The target is the RNA polymerase sigma-70 region 2 domain-containing protein from Bacillus.

Target sequence: MIRVKDIEIVEGLRKQDMLALHTAIDRYGDLIYKVVHSVLDTAHSKVLVDECVDDILLIVWYNISSYDEKRGKFRNWLISVAKFKAIDYKRKSNKVYQLQEFQQKIYVEGKNVNLTKYEGILSVNIFWEF

Starting nanobody, numbered sequentially along the chain: QVQLQESGGGLVQAGGSLRLSCAASGGTSFIKLMAWFRQAPGKAREFAAGINVRRGSTDYEDSVKGRFTISRDNAKNTMYLQMNSLKPEDTAVYYCAANYNFLGLGGFAESNFYYWGKGTQVTVSS

In silico complex, binder last:
């Protein structure tokens, strides 16, 4: 069994080949979770962590064109995407936590996060400027 | 790497029932869709039933609607197919399949599934 090289994964992602996405997840899925966990602490729910990881994978799929081999290795780009998104989730989670403590007295239905998913996709285009 | 193992197949009389199980291990946090496909003798493999593991929504091939029920136990990472009112034409090898479907595209099309079990035989006698 021969391991697929990162360049082959990247080339497949650029062609929107779903096998390449599955290969990336098999190779880097644990790394992505590790990075997300290093940013989101034990106060964050498993559901929130899973949503963050899903958004990271969507960024990889839709924004692989922003990865430039001349600027660094694919693994490092992936860590940067994961860190950026996890930091974004941490800020939003802290706002939701604060609102939930307040809401116990008011019982007001909180915000739904559908729009945040699309905003996360838009912000990935700046990762290489850091 | 996701691994899938089916169980619960066997021989049953027409009108009878069977319950298939598919246990998932390895990388299960990434699974978004699970499905049962079946392959009758001399026929192409075809979709039977599927479930979105996070939303719980289900879909069925028309020929099994009302007779088959797909469900999942998230704590055990196990998918079930309850098959009632079985007919001889339900005779097939039943395969468990899973994918990461992060795009929400392709639904339960066979080409959308990357991970497959080895299959379990269901035989329905007249």
């Amino acid at each position: 069994m021969i391991r697929v090289k990162d360049i082959e994964i990247v080339e497949g992602l650029r062609k929107q080949d779903m096998l390449a996405l599955h290969t990336a997840i098999d190779r880097y899925g644990d790394l992505i979770y590790k990075v997300v966990h290093s940013v989101l602490d034990t106060a964050h729910s498993k559901v929130l962590v899973d949503e963050c990881v899903d958004d990271i994978l969507l960024i990889v799929w839709y924004n692989i064109s922003s990865y430039d081999e001349k600027r660094g290795k694919f693994r490092n780009w992936l860590i940067s995407v994961a860190k950026f998104k996890a930091i974004d989730y941490k800020r939003k989670s802290n706002k939701v936590y604060q609102l939930q403590e307040f809401q116990q007295k008011i019982y007001v239905e909180g915000k739904n996060v559908n729009l945040t998913k699309y905003e996360g996709i838009l912000s990935v285009n700046i990762f290489w400027e850091f | 790497q996701v691994q899938l193992q089916e169980s619960g197949g066997g021989l049953v009389q027409a009108g009878g029932s069977l319950r298939l199980s598919c246990a998932a291990s390895g990388g299960t946090s990434f699974i978004k869709l699970m499905a049962w496909f079946r392959q009758a003798p001399g026929k192409a493999r075809e979709f039977a039933a599927g479930i979105n593991v996070r939303r719980g929504s289900t879909d069925y091939e028309d020929s099994v609607k009302g007779r088959f029920t797909i469900s999942r136990d998230n704590a055990k990472n196990t998918m079930y197919l309850q098959m009632n009112s079985l007919k001889p034409e339900d005779t097939a090898v039943y395969y468990c399949a899973a994918n990461y479907n992060f795009l929400g595209l392709g639904g339960f099309a066979e080409s959308n599934f990357y991970y497959w079990g080895k299959g379990t035989q269901v035989t329905v006698s007249s």

All structures and binding outcomes here are computer predictions, not measurements.

Q: Do the binder edits K32→F, S57→Y and Y100→W improve the fit to the target?

A: No, predicted binding worsens. Each of the three binding loops, CDR1 to CDR3, receives a new aromatic side chain, but neither the start nor the mutant docks reliably. The starting nanobody remains the baseline.

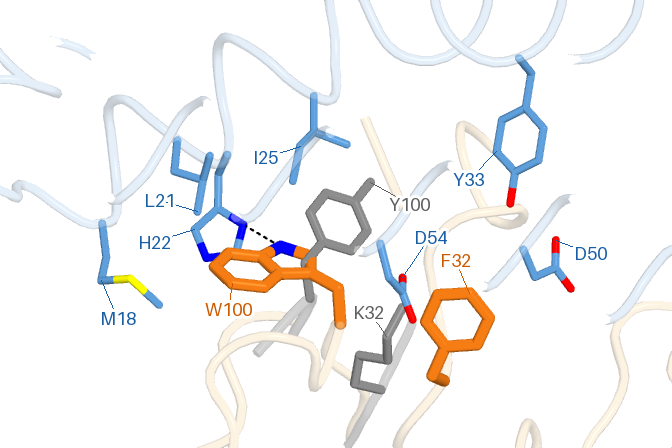
Binder edits Y100→W and K32→F, with old side chains gray and new ones orange, and target residues including H22, I25 and D54 in blue. Here and below, any dashes link polar atoms that lie close in one sampled model; the description keeps to bonds found in a majority of the models.

Q: Should I worry that K32→F, N99→T and Y100→R might wreck binding?

A: Yes, binding is predicted to worsen. CDR1 loses a positive charge and CDR3 gains one, but without a dependable pose the cause is unclear.

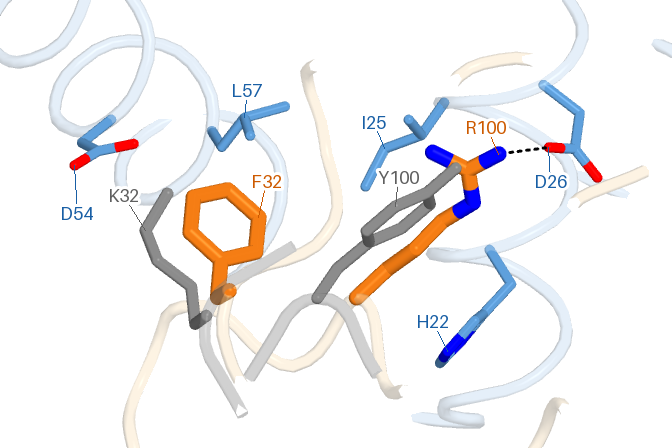
Y100→R and K32→F, with target H22, I25, D26 and D54.

Q: Is the R54→Y mutant going to bind worse?

A: Yes, it is predicted to. An aromatic ring replaces a long, positive side chain in CDR2. Neither version settles convincingly on the target, so no particular contact can be blamed.

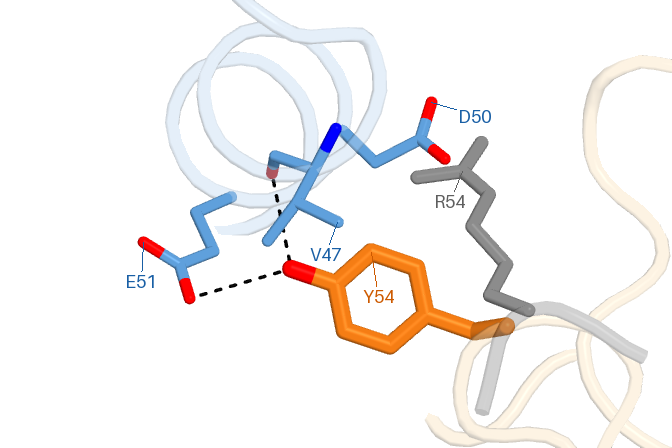
R54→Y with target V47, D50 and E51, the old binder overlaid on the new pose.

Q: Do Y100→E, L103→M and Y114→D make the interface more complementary?

A: No, computed binding weakens. CDR3 trades two rings for acids and a branched leucine for flexible methionine, and its placement on the target stays uncertain.

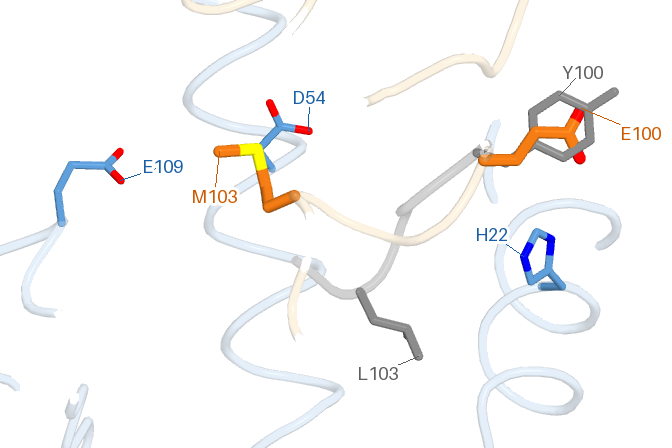
L103→M and Y100→E with target H22, D54 and E109, the old binder overlaid on the new pose.

Q: I'm worried Y100→F, F102→D and Y115→W might hurt binding. Should I be?

A: Yes, weaker binding is expected. These CDR3 edits remove a hydroxyl, turn a hydrophobic residue into an acid and enlarge a ring. No trustworthy pose explains the loss, and the start is still the baseline.

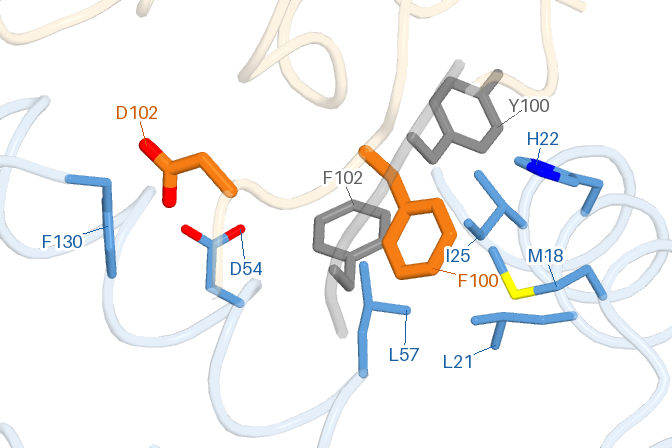
Y100→F and F102→D, with target M18, L21, H22 and L57.

Q: Will the mutant with S29→R, N99→S and Y114→F bind worse?

A: No, predicted binding is far better, and the nanobody now docks convincingly on the target's helices. In CDR1, R29 forms a salt bridge with target D30 and rests against target Y33. In CDR3, F114 lies against target M18, L19 and H22, a largely nonpolar patch that may suit a ring without a hydroxyl. Binder S99 makes no lasting contact. No edit can be credited alone, and all three enter the baseline.

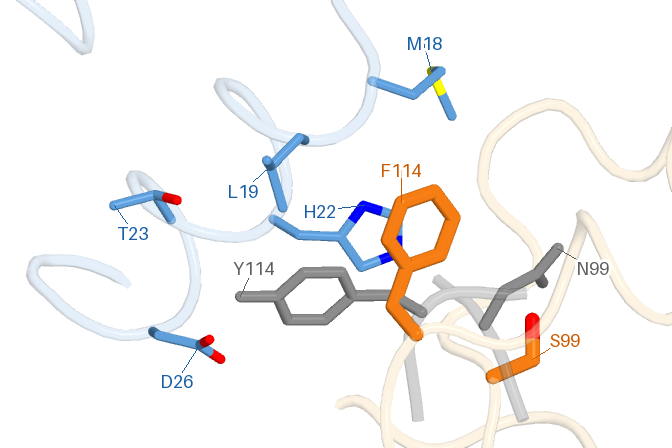
Y114→F and N99→S, with target M18, L19, H22 and D26.

Q: Do R29→Y, F114→D and Y115→L improve the fit?

A: No, modelled binding is far worse, and reliable docking is lost. The edits remove the charge paired with target D30, put an acid where a ring covers target M18 and L19, and take away the hydroxyl of binder Y115, a residue hydrogen-bonded to target D26. Any of these could contribute.

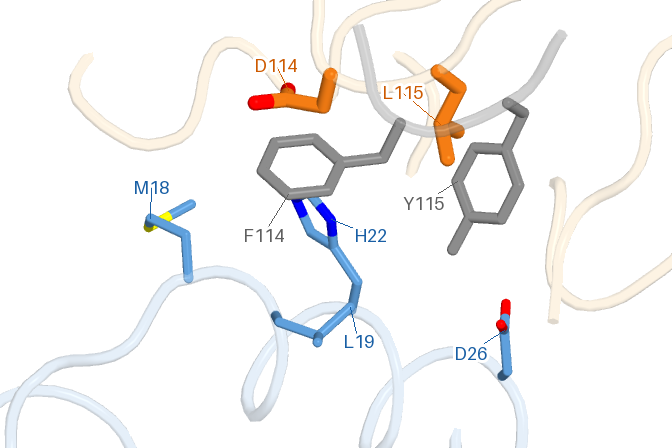
F114→D and Y115→L, with target M18, L19, H22 and D26.

Q: Are F102→Y, F114→I and Y115→W cause for worry?

A: Yes, predicted binding falls sharply, leaving no credible pose. In the baseline, CDR3's F102 nestles among target M18, L21, L57, L58 and W61, where a hydroxyl may be unwelcome. The other edits reshape side chains lying against target H22, so the blame cannot be divided.

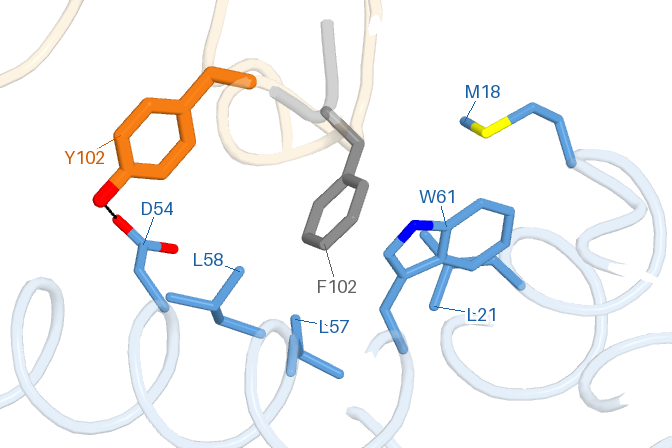
F102→Y, with target M18, L21, L57, L58 and W61.

Q: Is F114→L alone going to weaken binding?

A: Yes, predicted binding is worse. Leucine still touches target L19 and H22 but no longer reaches M18. This suggests that being hydrophobic is not enough here, and that the patch needs the breadth of the phenyl ring. The baseline keeps F114.

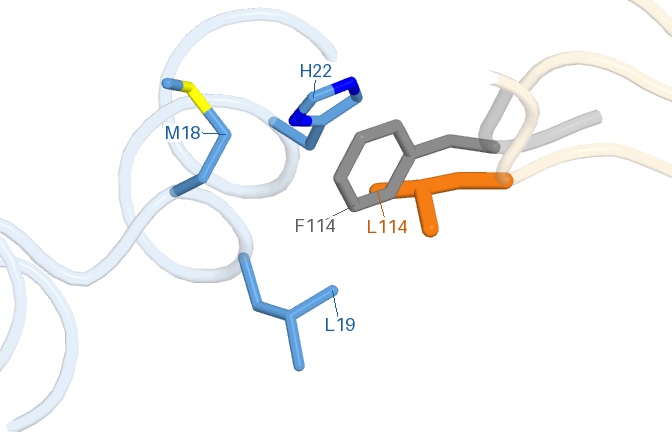
F114→L, with target M18, L19 and H22.

Q: Does L103→I improve complementarity?

A: Yes, predicted binding improves. Leucine at this CDR3 position touches target Y62, whereas isoleucine lies against target M18 and W61. Branching nearer the backbone may reseat the loop: binder Y100 gains a backbone hydrogen bond to target H22, and binder N101 meets target M18. The gain comes even though binder F102 leaves target M18 and W61, and binder R54 loses its salt bridge to target D50. I103 joins the baseline.

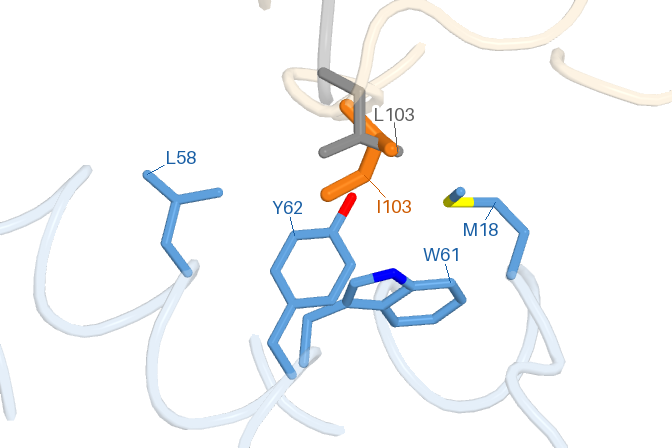
L103→I, with target M18, L58, W61 and Y62.

Q: Should I fear that R54→K will spoil binding?

A: No, it seems to leave predicted binding about the same. The binder's arginine forms a salt bridge with target D54, which lysine only grazes. That bridge may be dispensable, at least while a positive charge remains. The baseline retains arginine.

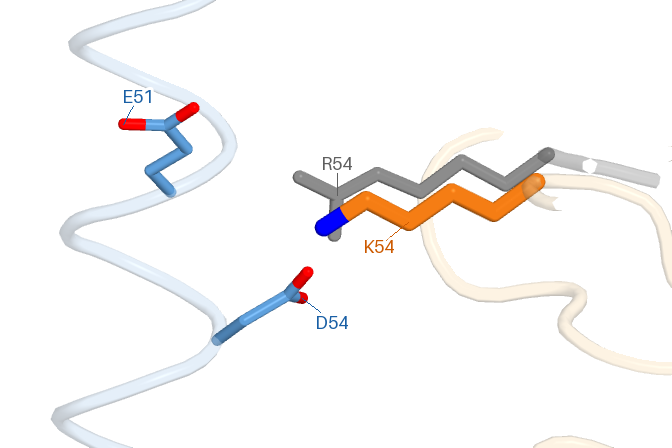
Binder R54→K, with target E51 and D54.

Q: Will the mutant with F30→W, K32→E and F102→Y bind worse?

A: Yes, it is expected to. In CDR1, W30 keeps phenylalanine's contacts with target I25 and G29 and adds V53 and L57. Binder Y102 hydrogen-bonds to target D54 but gives up target L21 and L58. Meanwhile, reversing the charge at binder position 32 breaks a salt bridge with target D54. The losses plausibly outweigh the new contacts, and none of the edits is kept.

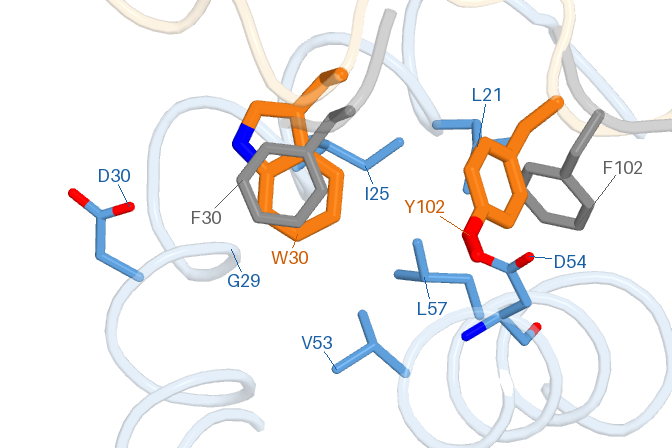
F30→W and F102→Y, with target I25, G29, V53, D54 and L57.

Q: Do F102→M and G107→S give a better fit?

A: Yes, computed binding improves. Methionine keeps the ring's contacts with target L57 and L58 but loses L21, while CDR3 position 107 has no stable contact before or after. The contacts do not explain the gain, and neither edit is tested alone. Both pass into the baseline.

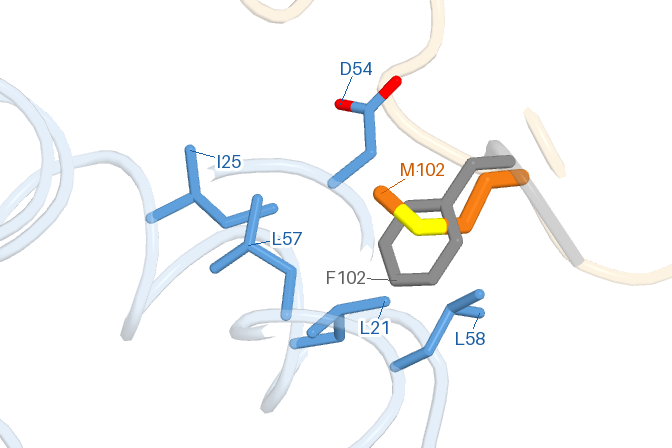
F102→M, with target L21, L57 and L58.

Q: I'm worried about R29→M, F30→K and F114→V. Should I be?

A: Yes, binding is predicted to be far worse, with no reliable docking. In the baseline, binder R29 leans on target Y33 and binder F30 covers target I25, G29 and V53. Lysine would bring a charge to that nonpolar patch, and valine is probably too short to stand in for the binder's F114, though the effects are not separated.

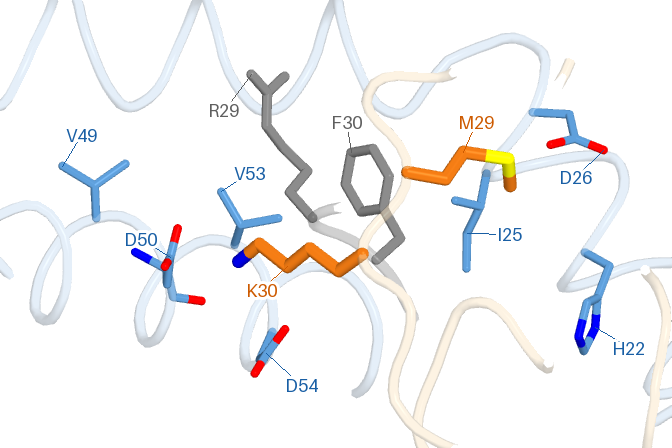
F30→K and R29→M with target I25, D26 and V53, the mutant overlaid on the earlier pose.

Q: Is the mutant with Y100→Q and F114→I going to bind worse?

A: Yes, far worse in the prediction, and its placement becomes uncertain. Binder Y100 sits against target H22 and I25 and hydrogen-bonds to target D26. Glutamine can form hydrogen bonds but has no broad aromatic face, and isoleucine removes the ring at binder position 114 too. Stripping both rings from around target H22 is a likely cause.

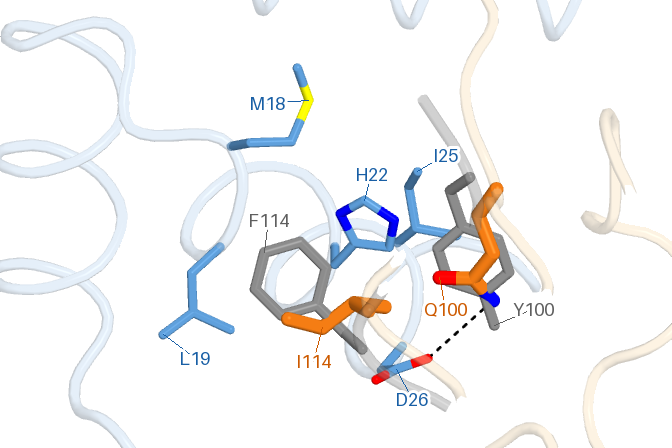
Y100→Q and F114→I, with target M18, L19, H22, I25 and D26.

Q: Do S99→D, Y100→F and I103→V improve the interface?

A: No, predicted binding drops steeply. Binder F100 stays against target H22 and I25, but the hydrogen bonds from this position to H22 and D26 vanish. The smaller V103 keeps target M18 and W61 but misses Y62, which isoleucine reaches in the current baseline. Binder D99 preserves serine's hydrogen bond to target H22, though its charge may sit poorly near target D26. Each could play a part.

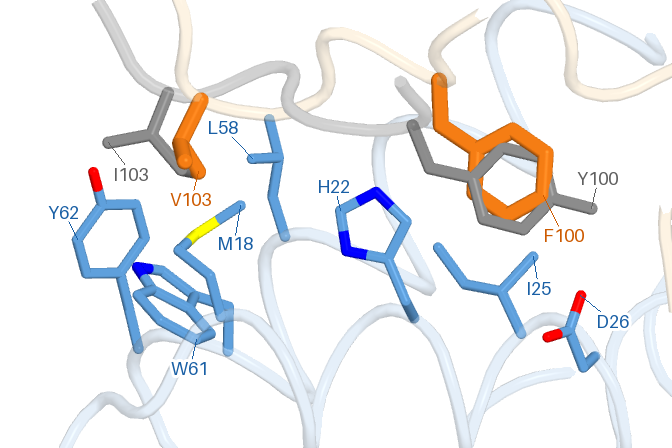
I103→V and Y100→F, with target M18, H22, D26, W61 and Y62.

Q: Should I be concerned that R54→H and N101→L might damage binding?

A: Yes, modelled binding is far worse. Histidine loses the salt bridge with target D54. Leucine extends asparagine's contact with target M18 to L21 and H22, yet binder M102 comes away from target L57 and L58, and binder I103 from target Y62. Leucine may be displacing its CDR3 neighbours, although it is not tested alone. The baseline stands.

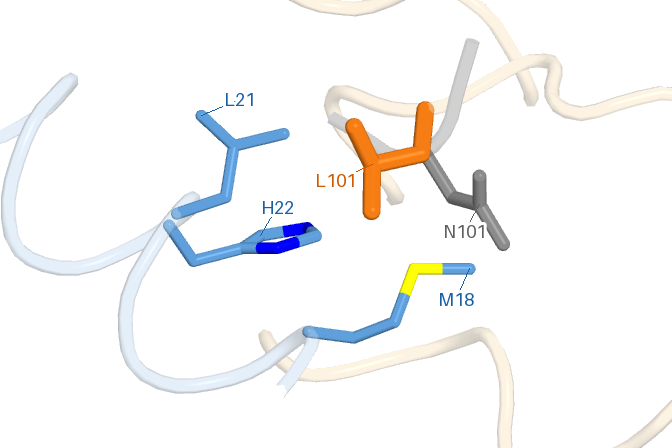
N101→L, with target M18, L21 and H22.

The best design carries S29→R, N99→S, F102→M, L103→I, G107→S and Y114→F, and is predicted to bind far better than the start, with a well-defined interface.

Its sequence: QVQLQESGGGLVQAGGSLRLSCAASGGTRFIKLMAWFRQAPGKAREFAAGINVRRGSTDYEDSVKGRFTISRDNAKNTMYLQMNSLKPEDTAVYYCAASYNMIGLGSFAESNFFYWGKGTQVTVSS

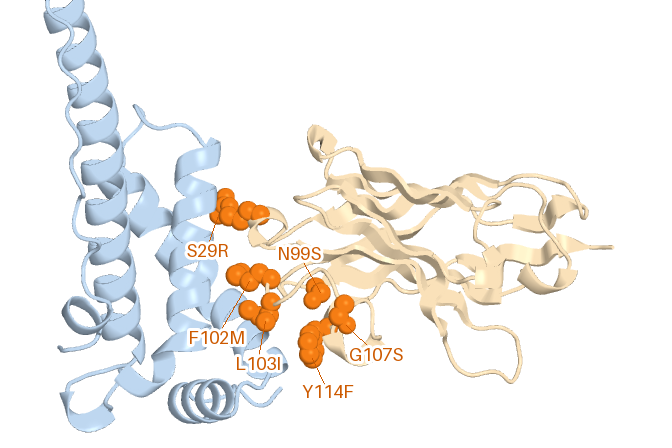
The final complex, with the target pale blue, the binder pale orange and the side chains that differ from the start as orange spheres.

Q: What does this target want from a binder?

A: The predictions favor a CDR3 that lays well-fitted hydrophobic side chains on the target's helices: phenylalanine at 114 against target M18, L19 and H22, isoleucine at 103 against target M18, W61 and Y62, and methionine at 102 against target L57 and L58. The first two choices are backed by single edits. Binder tyrosines 100 and 115 add rings against target H22 and hydrogen bonds to target D26, while binder S99 hydrogen-bonds to that same histidine.

Outside CDR3, the favored design rests R29 on target Y33 and F30 on target I25, G29 and V53, and offers positive charges at 32 and 54 to target D54, with lysine about as good as arginine at binder position 54.

The predictions disfavor mutants that lose the ring at binder position 114, give up the tyrosine at 100 or 115, put a charge at 30, reverse the charge at 32 or place leucine at 101, though most of this evidence comes from combined edits. They also caution against adding contacts at one residue at the expense of its neighbours.